Interviewer: The target is a methyltransferase domain protein from Leptospira: MIPETATLNIQDRAKLYSESFPNYAPLHVFKGRLYGEWELGQNYKNTSDYHGAYPEQYLKRLLPMFPDKIKVLHLFSGKTPPGSYLRMDKNPDLNPEIVGDAELLSSYVRAIIGHSFDLILADPPYTKEDAEHYGFIMVNRGKVLMEAWKSLISGGHLVWLDQVVPQYSGEKWFLEGKIYLSISTNHRVRVICIFRKV

The starting nanobody, numbered sequentially, is: EVQLVESGGGLVQAGGSLRLSCAASGFTPNVALLTWYRQAPGKEREWVAAITNDGDTDYADSVKGRFTISRDNSKNTVYLQMNSLKPEDTAVYYCNVLTKLGGFRVRYYWGQGTQVTVSS

Co-folded model of the target and the binder:
Amino acid sequence: MIPETATLNIQDRAKLYSESFPNYAPLHVFKGRLYGEWELGQNYKNTSDYHGAYPEQYLKRLLPMFPDKIKVLHLFSGKTPPGSYLRMDKNPDLNPEIVGDAELLSSYVRAIIGHSFDLILADPPYTKEDAEHYGFIMVNRGKVLMEAWKSLISGGHLVWLDQVVPQYSGEKWFLEGKIYLSISTNHRVRVICIFRKV
Amino acid sequence: EVQLVESGGGLVQAGGSLRLSCAASGFTPNVALLTWYRQAPGKEREWVAAITNDGDTDYADSVKGRFTISRDNSKNTVYLQMNSLKPEDTAVYYCNVLTKLGGFRVRYYWGQGTQVTVSS
């Protein structure tokens, strides 16, 4: 018998998180929004030039909250290994499935993919120094949010990792959650923004 | 084999105009997206304008209102009209063609580039 898939709400996602990670502090729902604090970090034996890269730890902790998502895209995928998602990055040497600029995402979706996604993950460079170190020009956050909005199904989700909550239109996005993320080795704070396409 | 040849670059004073062309020759594959890129010295290559096979266009904010991408299907040529040029537009300009091979398989073709220099 195939179980019926119900639409998941933020209480469901908080419950899934606690079931997957019972030894971590739970996520909280307050006034219809999800909140939490995560610490990632250990001393990486990292031979890469990538600073602040922790994609496997981040994805392993995040993705169990979204088991209902099937068509997943990872923007700014960097050195993230292949997974149950398509990867997009403008650096062809990283061998993503889509080589292109995230600011043109909807054009690539139309030209290559031909369908919308139910989840988009984005981890853009946050500072001029980070962008230069990783070989990226600073992204236009507003443009990428719009391109992601065009590329999601109705009710789809964008999970955005940044140093700020990006400016967004409440007519297009509902901010369902914020999870504050710190790196134990350098004490930098970032925010995981969980947006739902309205 | 598809070959892309850019032309129309050169030296121009700030406020001037140039029209770049990207002509395709050889076998005409299933073209899905045509994009103009530019690369300033010491900078990463960045997109500036794109046109889909069905004619939709998009522009980077830095050039919106000043640059216009268009194509002439009878000549297999894509144009970039660049008006109100600024010194920060100085770069080598490349055209890029994305073709579909089936499924998510694609091939990218790049031209050799044409230099645009905008003097102040």

Designer: All structures and binding outcomes here are computed predictions, not measurements.

Interviewer: The first design has isoleucine in place of the binder's Leu33, arginine for Thr35, phenylalanine for Leu98 and serine for Tyr108. The old residues touch, respectively, target Ser107 and Tyr108, Leu104 faintly, Tyr108 and Ile112, and Val99. Does it lose affinity?

Designer: Yes, predicted affinity falls sharply, and no reliable pose emerges. Several hydrophobic contacts change together, so no single cause stands out.

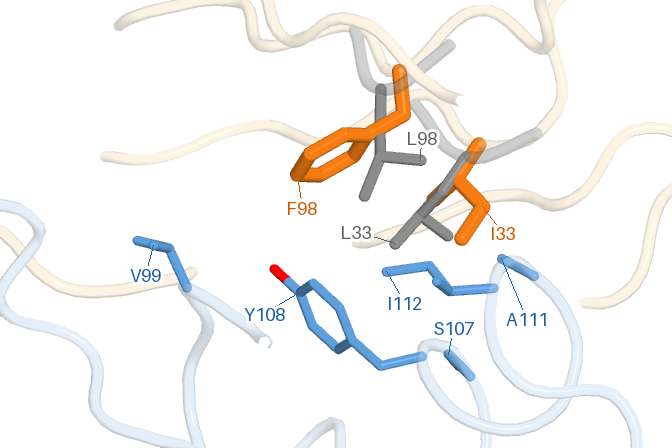
Binder Phe98 and Ile33 overlaid on the earlier pose near target Tyr108 and Ile112, with old side chains gray, new ones orange and target residues blue. Here and below, any dashes link polar atoms that lie close in one sampled model; the description keeps to bonds found in a majority of the models.

Interviewer: Take tyrosines in place of Leu33 and Ala50, lysine for Asp58 and phenylalanine for Gly103. Ala50 and Asp58 touch target Leu104, Asp58 pairs with target Lys143, and Gly103 grazes target Ile112. Do we lose affinity?

Designer: Yes, heavily, in the prediction. The pose becomes uncertain, perhaps through crowding or the reversed charge facing target Lys143.

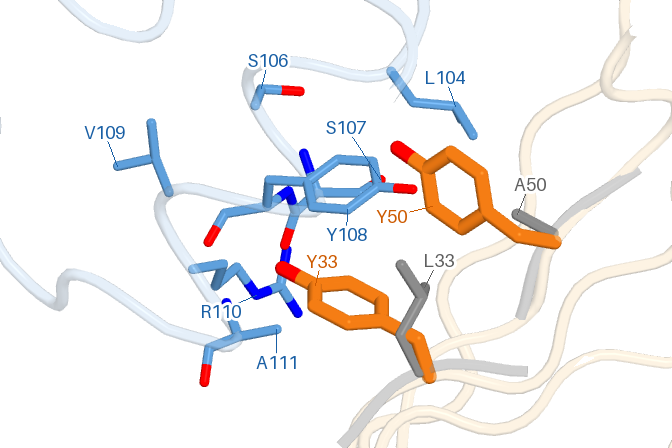
Binder Tyr33 and Tyr50 overlaid on the earlier pose near target Leu104, Ser107 and Tyr108.

Interviewer: Suppose we put glutamate in place of Thr52, which skims target Ser107 and Arg110, and lysine for Arg105, which has no steady partner. Which way would binding move?

Designer: Upward, most likely. Glu52 hydrogen-bonds to target Ser107 and takes over the salt bridge to target Arg110 from binder Asp54 and Asp56. Lys105 stays unengaged, so the longer, acidic side chain is the likelier cause. This design becomes the reference, carrying both substitutions forward.

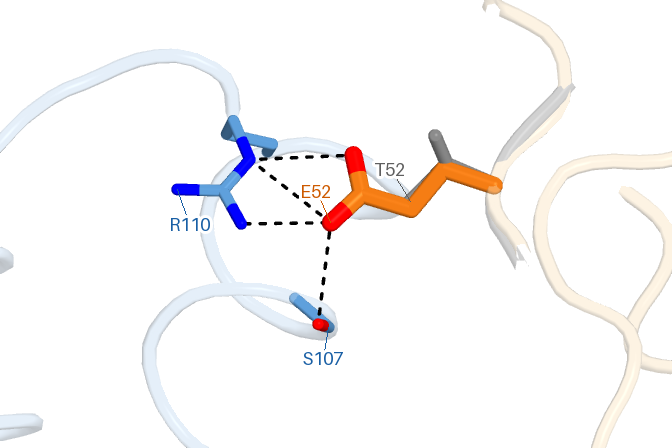
Glutamate in place of binder Thr52, with target Ser107 and Arg110.

Interviewer: Would I regret ordering proline in place of Ala32 and threonine for Ala50? Those alanines rest on target Ala111 and Leu104.

Designer: Probably; predicted binding is much worse, with no dependable pose. Proline may distort CDR1, or branched threonine may fit poorly.

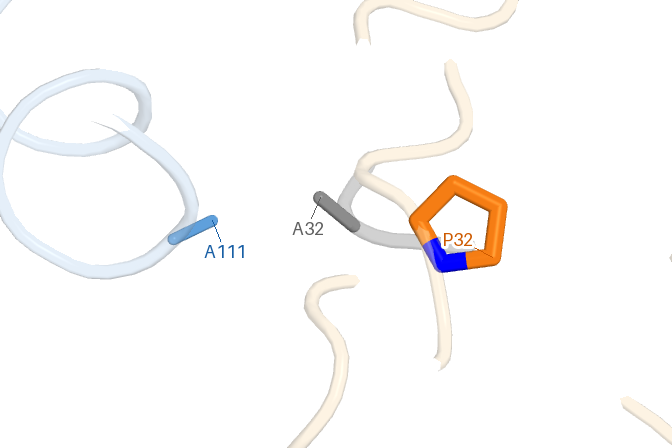
Proline in place of binder Ala32, with target Ala111.

Interviewer: Is methionine in place of Leu34, with isoleucine for Val106, predicted to strengthen or weaken binding? Leu34 has no steady contact, and Val106 touches target Ile112.

Designer: To weaken it greatly. Ile106 adds packing on target Ile98 and backbone hydrogen bonds with Glu97 and Val99, while binder Lys100 replaces Phe104 against target Ile112. The contacts don't explain so large a drop.

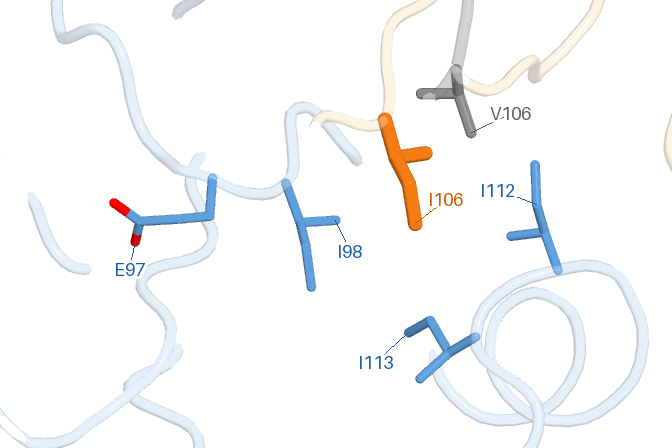
Isoleucine in place of binder Val106, with target Glu97, Ile98 and Ile112.

Interviewer: Any penalty from arginine in place of Lys100 and aspartate for binder Tyr108? The lysine brushes target Ala111 and Ile112; the tyrosine lies on target Val99 and hydrogen-bonds to its backbone.

Designer: Yes, a large predicted penalty. Without a trustworthy pose, I can't separate the two substitutions.

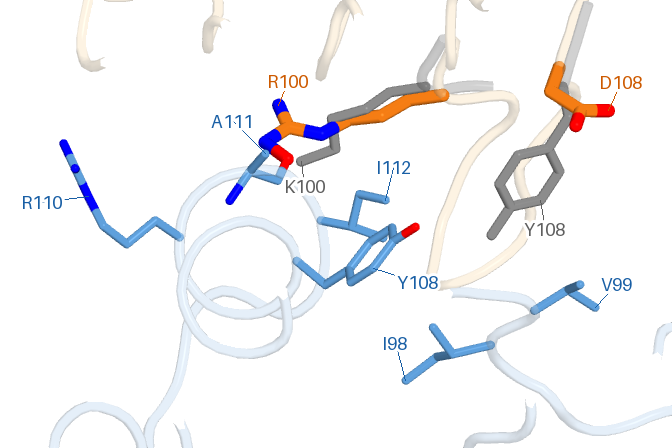
Binder Arg100 and Asp108 with target Val99, Ala111 and Ile112.

Interviewer: Does glutamine in place of Leu33, with aspartate for Phe104, lose affinity? The leucine covers target Ser107 and Tyr108, the phenylalanine target Ile112 and Ile113.

Designer: Yes, predicted affinity drops steeply and the pose is unresolved. Both changes put polar groups against largely hydrophobic surface, which is plausibly costly.

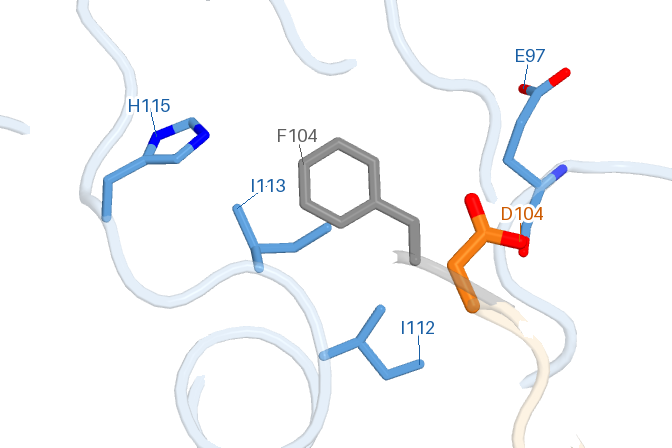
Aspartate in place of binder Phe104, with target Ile112 and Ile113.

Interviewer: If serine goes in place of Asp58, the partner of target Lys143, and methionine replaces Phe104 on those target isoleucines, do we lose affinity?

Designer: Yes, predicted affinity falls. Met104 finds target Leu86, Ile98 and Ile112, but Ser58 only skims target Leu104 and Ser107. The missing salt bridge may matter, as may the missing ring.

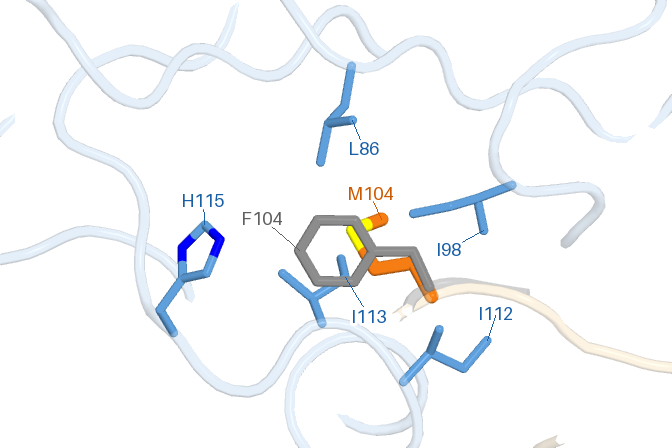
Methionine in place of binder Phe104, with target Leu86, Ile98 and Ile112.

Interviewer: Imagine glutamate in place of Asp58, and arginines for Lys100, Phe104 and Lys105. Asp58 pairs with target Lys143, the next two meet target Ile112, and Lys105 is free. Where would binding go?

Designer: Far downward, most likely. Glu58 keeps the salt bridge, Arg100 hydrogen-bonds to target Ala111's backbone, and Arg104 to target His115. Those bonds may not repay the phenylalanine's lost packing, and binder Trp47 also leaves target Lys143.

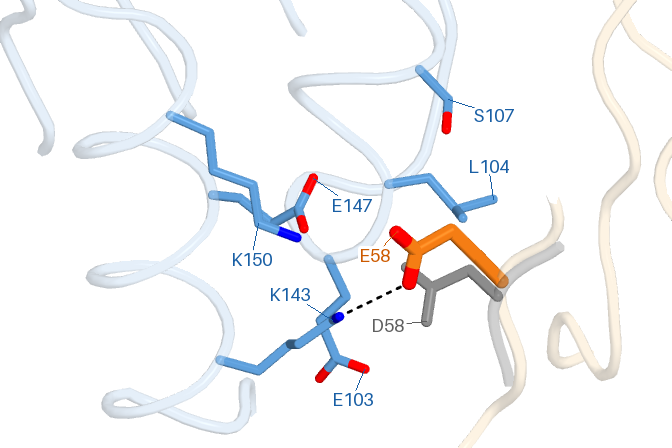
Glutamate in place of binder Asp58, with target Leu104, Lys143 and Glu147.

Interviewer: Would I regret glycine in place of Lys100 and aspartate for Gly103? Both old residues lightly touch target Ile112.

Designer: Probably; modelled binding is far weaker. Binder Tyr37 gains a hydrogen bond to target Asp101, but binder Leu98 and Phe104 both slip off target Ile112. Moving a glycine may reshape CDR3.

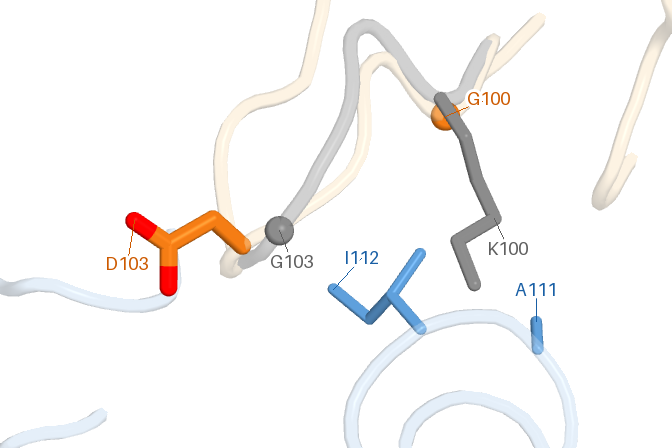
Binder Gly100 and Asp103 with target Ala111 and Ile112.

Interviewer: Consider arginine in place of Leu33, against target Ser107 and Tyr108, and phenylalanine for binder Tyr108, against target Val99. Stronger or weaker?

Designer: Predicted to be much weaker, with no credible pose. Burying a charge at position 33 could be responsible, but the tyrosine's hydroxyl goes too.

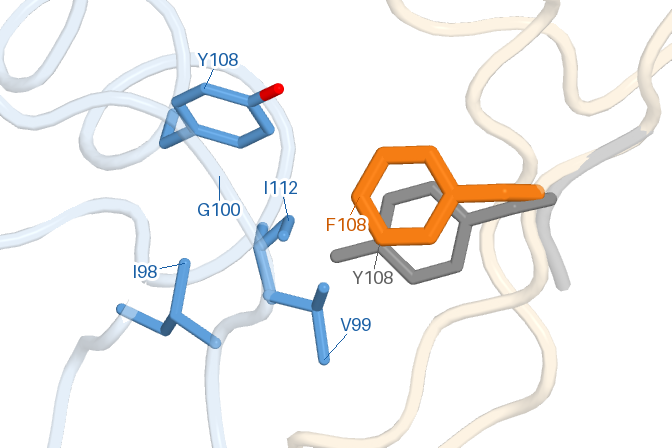
Binder Phe108 overlaid on the earlier pose near target Ile98 and Val99.

Interviewer: Any penalty from alanine in place of Leu98 and tyrosine for Phe104? The leucine contacts target Tyr108 and Ile112, the phenylalanine target Ile112 and Ile113.

Designer: None; it's a predicted bonus. Tyr104 lies against target Leu86 and His115 and hydrogen-bonds to the histidine. Ala98 only grazes target Ile112, while binder Lys100 settles onto it. Binder Glu52 and Asp56 also gain contact with target Arg110. A ring with a polar tip may suit this spot, or the smaller alanine may let CDR3 settle. This becomes the reference.

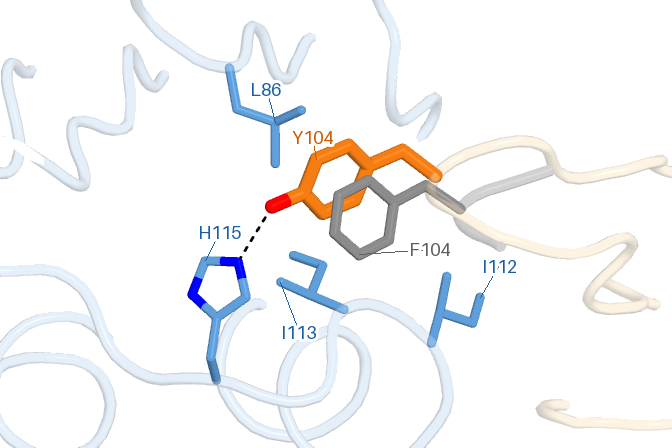
Tyrosine in place of binder Phe104, with target Leu86 and His115.

Interviewer: Does arginine in place of Lys100, with isoleucine for Val106, lose affinity? Both old residues lean on target Ile112, and the lysine hydrogen-bonds to its backbone.

Designer: Yes, predicted affinity is lost. Those contacts all survive, and binder Tyr104 even adds target Ile113, so the cause is unclear.

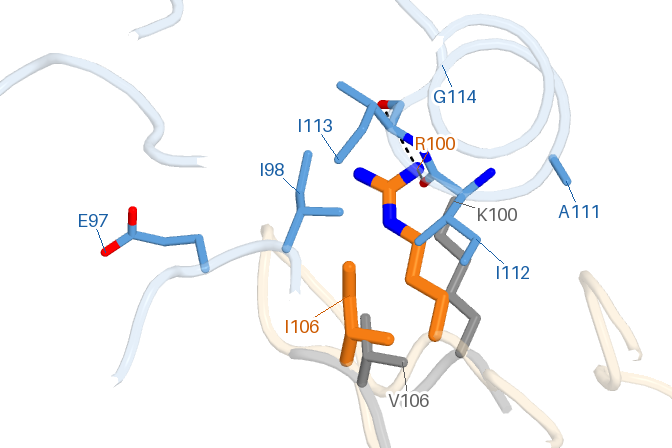
Binder Arg100 and Ile106 with target Ile98, Ala111 and Ile112.

Interviewer: Now take lysine in place of Val31, asparagine for Ala32, isoleucine for Val106 and aspartate for binder Tyr108. Val31 has no steady partner; the others touch target Ala111, Ile112 and Val99, respectively. Do we lose affinity?

Designer: No, we're predicted to gain it, making this the reference. Ile106 nestles among target Ile98, Tyr108, Ile112 and Ile113, pairing its backbone with Glu97 and Val99. Binder Arg107 gains a hydrogen bond to target Asn95. Lys31, Asn32 and Asp108 make only glancing contact, and some interactions go, including binder Asp56's salt bridge.

CDR3 may now lie better along the target's loop. But Ile106 and Asp108 both appeared in weaker designs, so the credit goes to the combination.

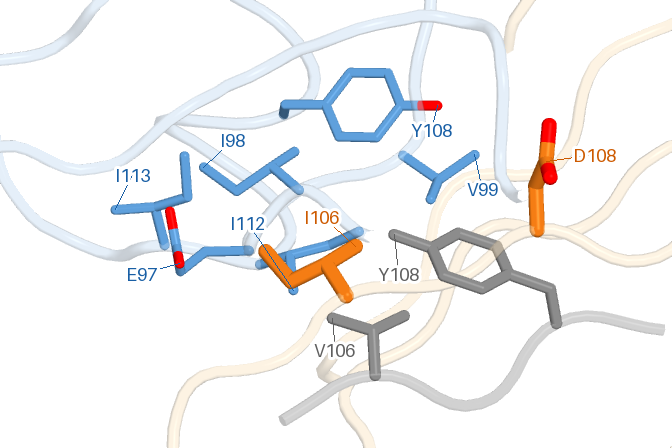
Binder Ile106 and Asp108 with target Glu97, Ile98, Val99 and Ile112.

Interviewer: Suppose the reference acquires tryptophan in place of Asn32 and aspartate for Arg107. Asn32 brushes target Ala111 and Ile112; Arg107 hydrogen-bonds to target Asn95 and the backbone of Pro96 and Glu97. Which way does binding move?

Designer: Steeply downward, most likely, with no convincing pose. Aspartate can't donate those hydrogen bonds and may repel target Glu97; tryptophan may also crowd the helix.

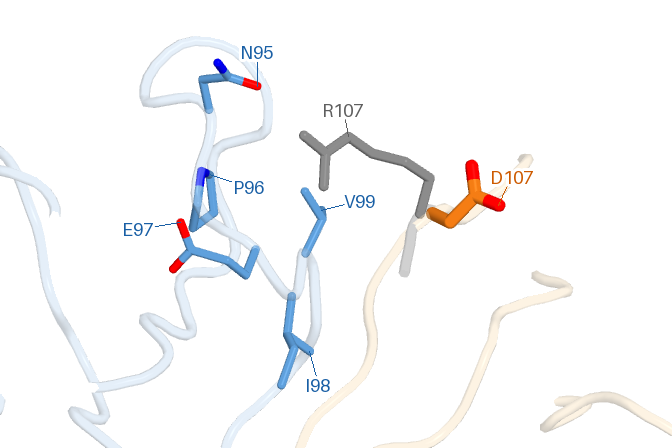
Binder Asp107 overlaid on the earlier pose near target Asn95, Pro96 and Glu97.

Interviewer: Would I regret isoleucines in place of Thr99 and Lys105? The threonine grazes target Ile112, and the lysine now hydrogen-bonds to target Asn95.

Designer: Probably; predicted binding is much poorer and the pose doubtful. Isoleucine side chains can't hydrogen-bond, which may cost that contact or unsettle CDR3.

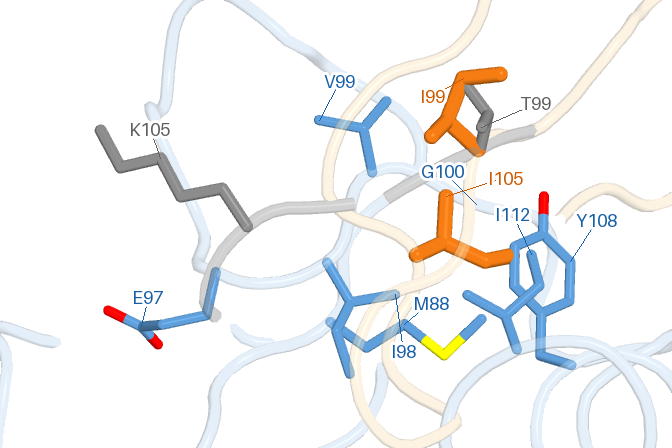
Binder Ile99 and Ile105 overlaid on the earlier pose near target Glu97 and Ile112.

Interviewer: What about glycine in place of Lys31, isoleucines for Asn32 and Thr35, and phenylalanine for Leu33? The first pair in the chain, Lys31 and Asn32, skim target Ala111 and Ile112; Leu33 covers target Ser107 and Tyr108, and Thr35 brushes target Leu104. Stronger or weaker?

Designer: Predicted to be far weaker. Phe33 extends to target Ala111 and Ile112, and Ile35 presses on target Leu104. Yet positions 31 and 32 disengage, binder Glu44 loses target Ile137, and binder Ile106 loses target Ile113. The added bulk may shift the whole binder.

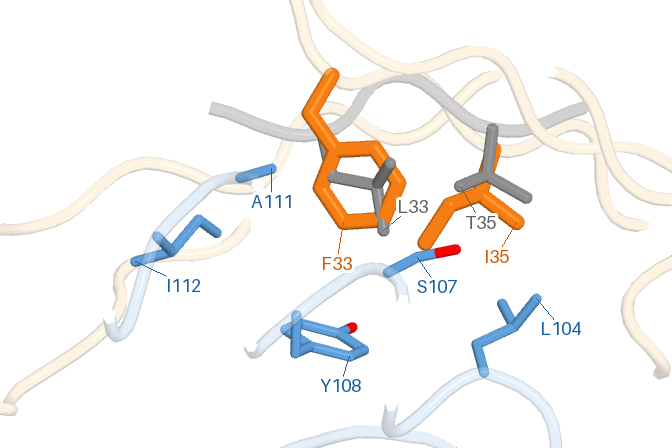
Binder Phe33 and Ile35 with target Leu104, Tyr108 and Ile112.

Interviewer: Any penalty from serine in place of Thr99 and arginine for Lys100? Both old residues meet target Ile112, the lysine more firmly.

Designer: Yes, a heavy predicted one, with no reliable pose to explain it. Every design with Arg100 fares worse, though it never appears alone.

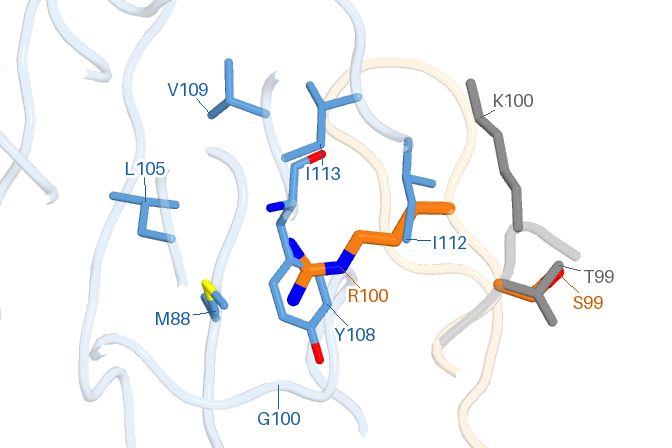
Binder Ser99 and Arg100 overlaid on the earlier pose near target Tyr108 and Ile112.

Interviewer: Which design is best overall?

Designer: The one with Lys31, Asn32, Glu52, Ala98, Tyr104, Lys105, Ile106 and Asp108. Its interface is confidently modelled, and it is predicted to bind far better than the start: EVQLVESGGGLVQAGGSLRLSCAASGFTPNKNLLTWYRQAPGKEREWVAAIENDGDTDYADSVKGRFTISRDNSKNTVYLQMNSLKPEDTAVYYCNVATKLGGYKIRDYWGQGTQVTVSS

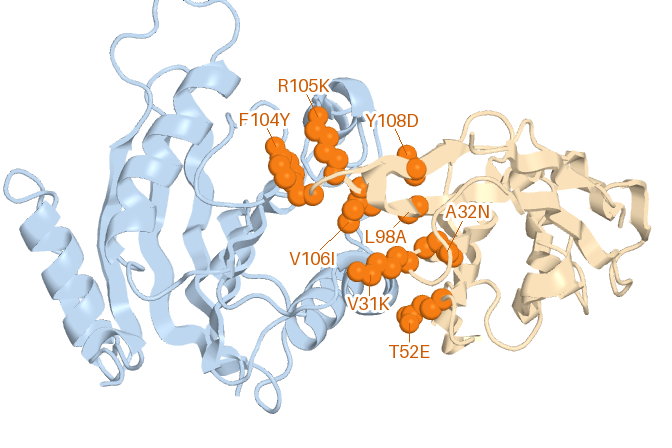
The whole final complex, target pale blue and binder pale orange, with side chains that differ from the start as orange spheres.

Interviewer: So what does this target want?

Designer: The predictions favor well-fitted hydrophobic contact with target Leu104, Tyr108 and Ile112. On the binder, that means Trp47 and a small Ala50, leucine at 33, and Ala98, Lys100 and Ile106 in CDR3. Binder Glu44 also rests against target Phe136 and Ile137.

Around that core, they favor acids at binder positions 52 and 58, facing target Arg110 and Lys143. Along the target's loop from Asn95 to Val99, they favor backbone pairing at binder position 106, flanked by hydrogen-bond donors Lys105 and Arg107. Tyrosine at binder position 104 arrives with a gain, though it isn't a main contact in the best design.

They disfavor replacing binder Leu33, enlarging Ala50, putting arginine at 100 or a charge at 104, and reversing the charge at 58 or 107. All of these come in combinations, so each warning is an inference, and extra contacts alone don't guarantee better predicted binding.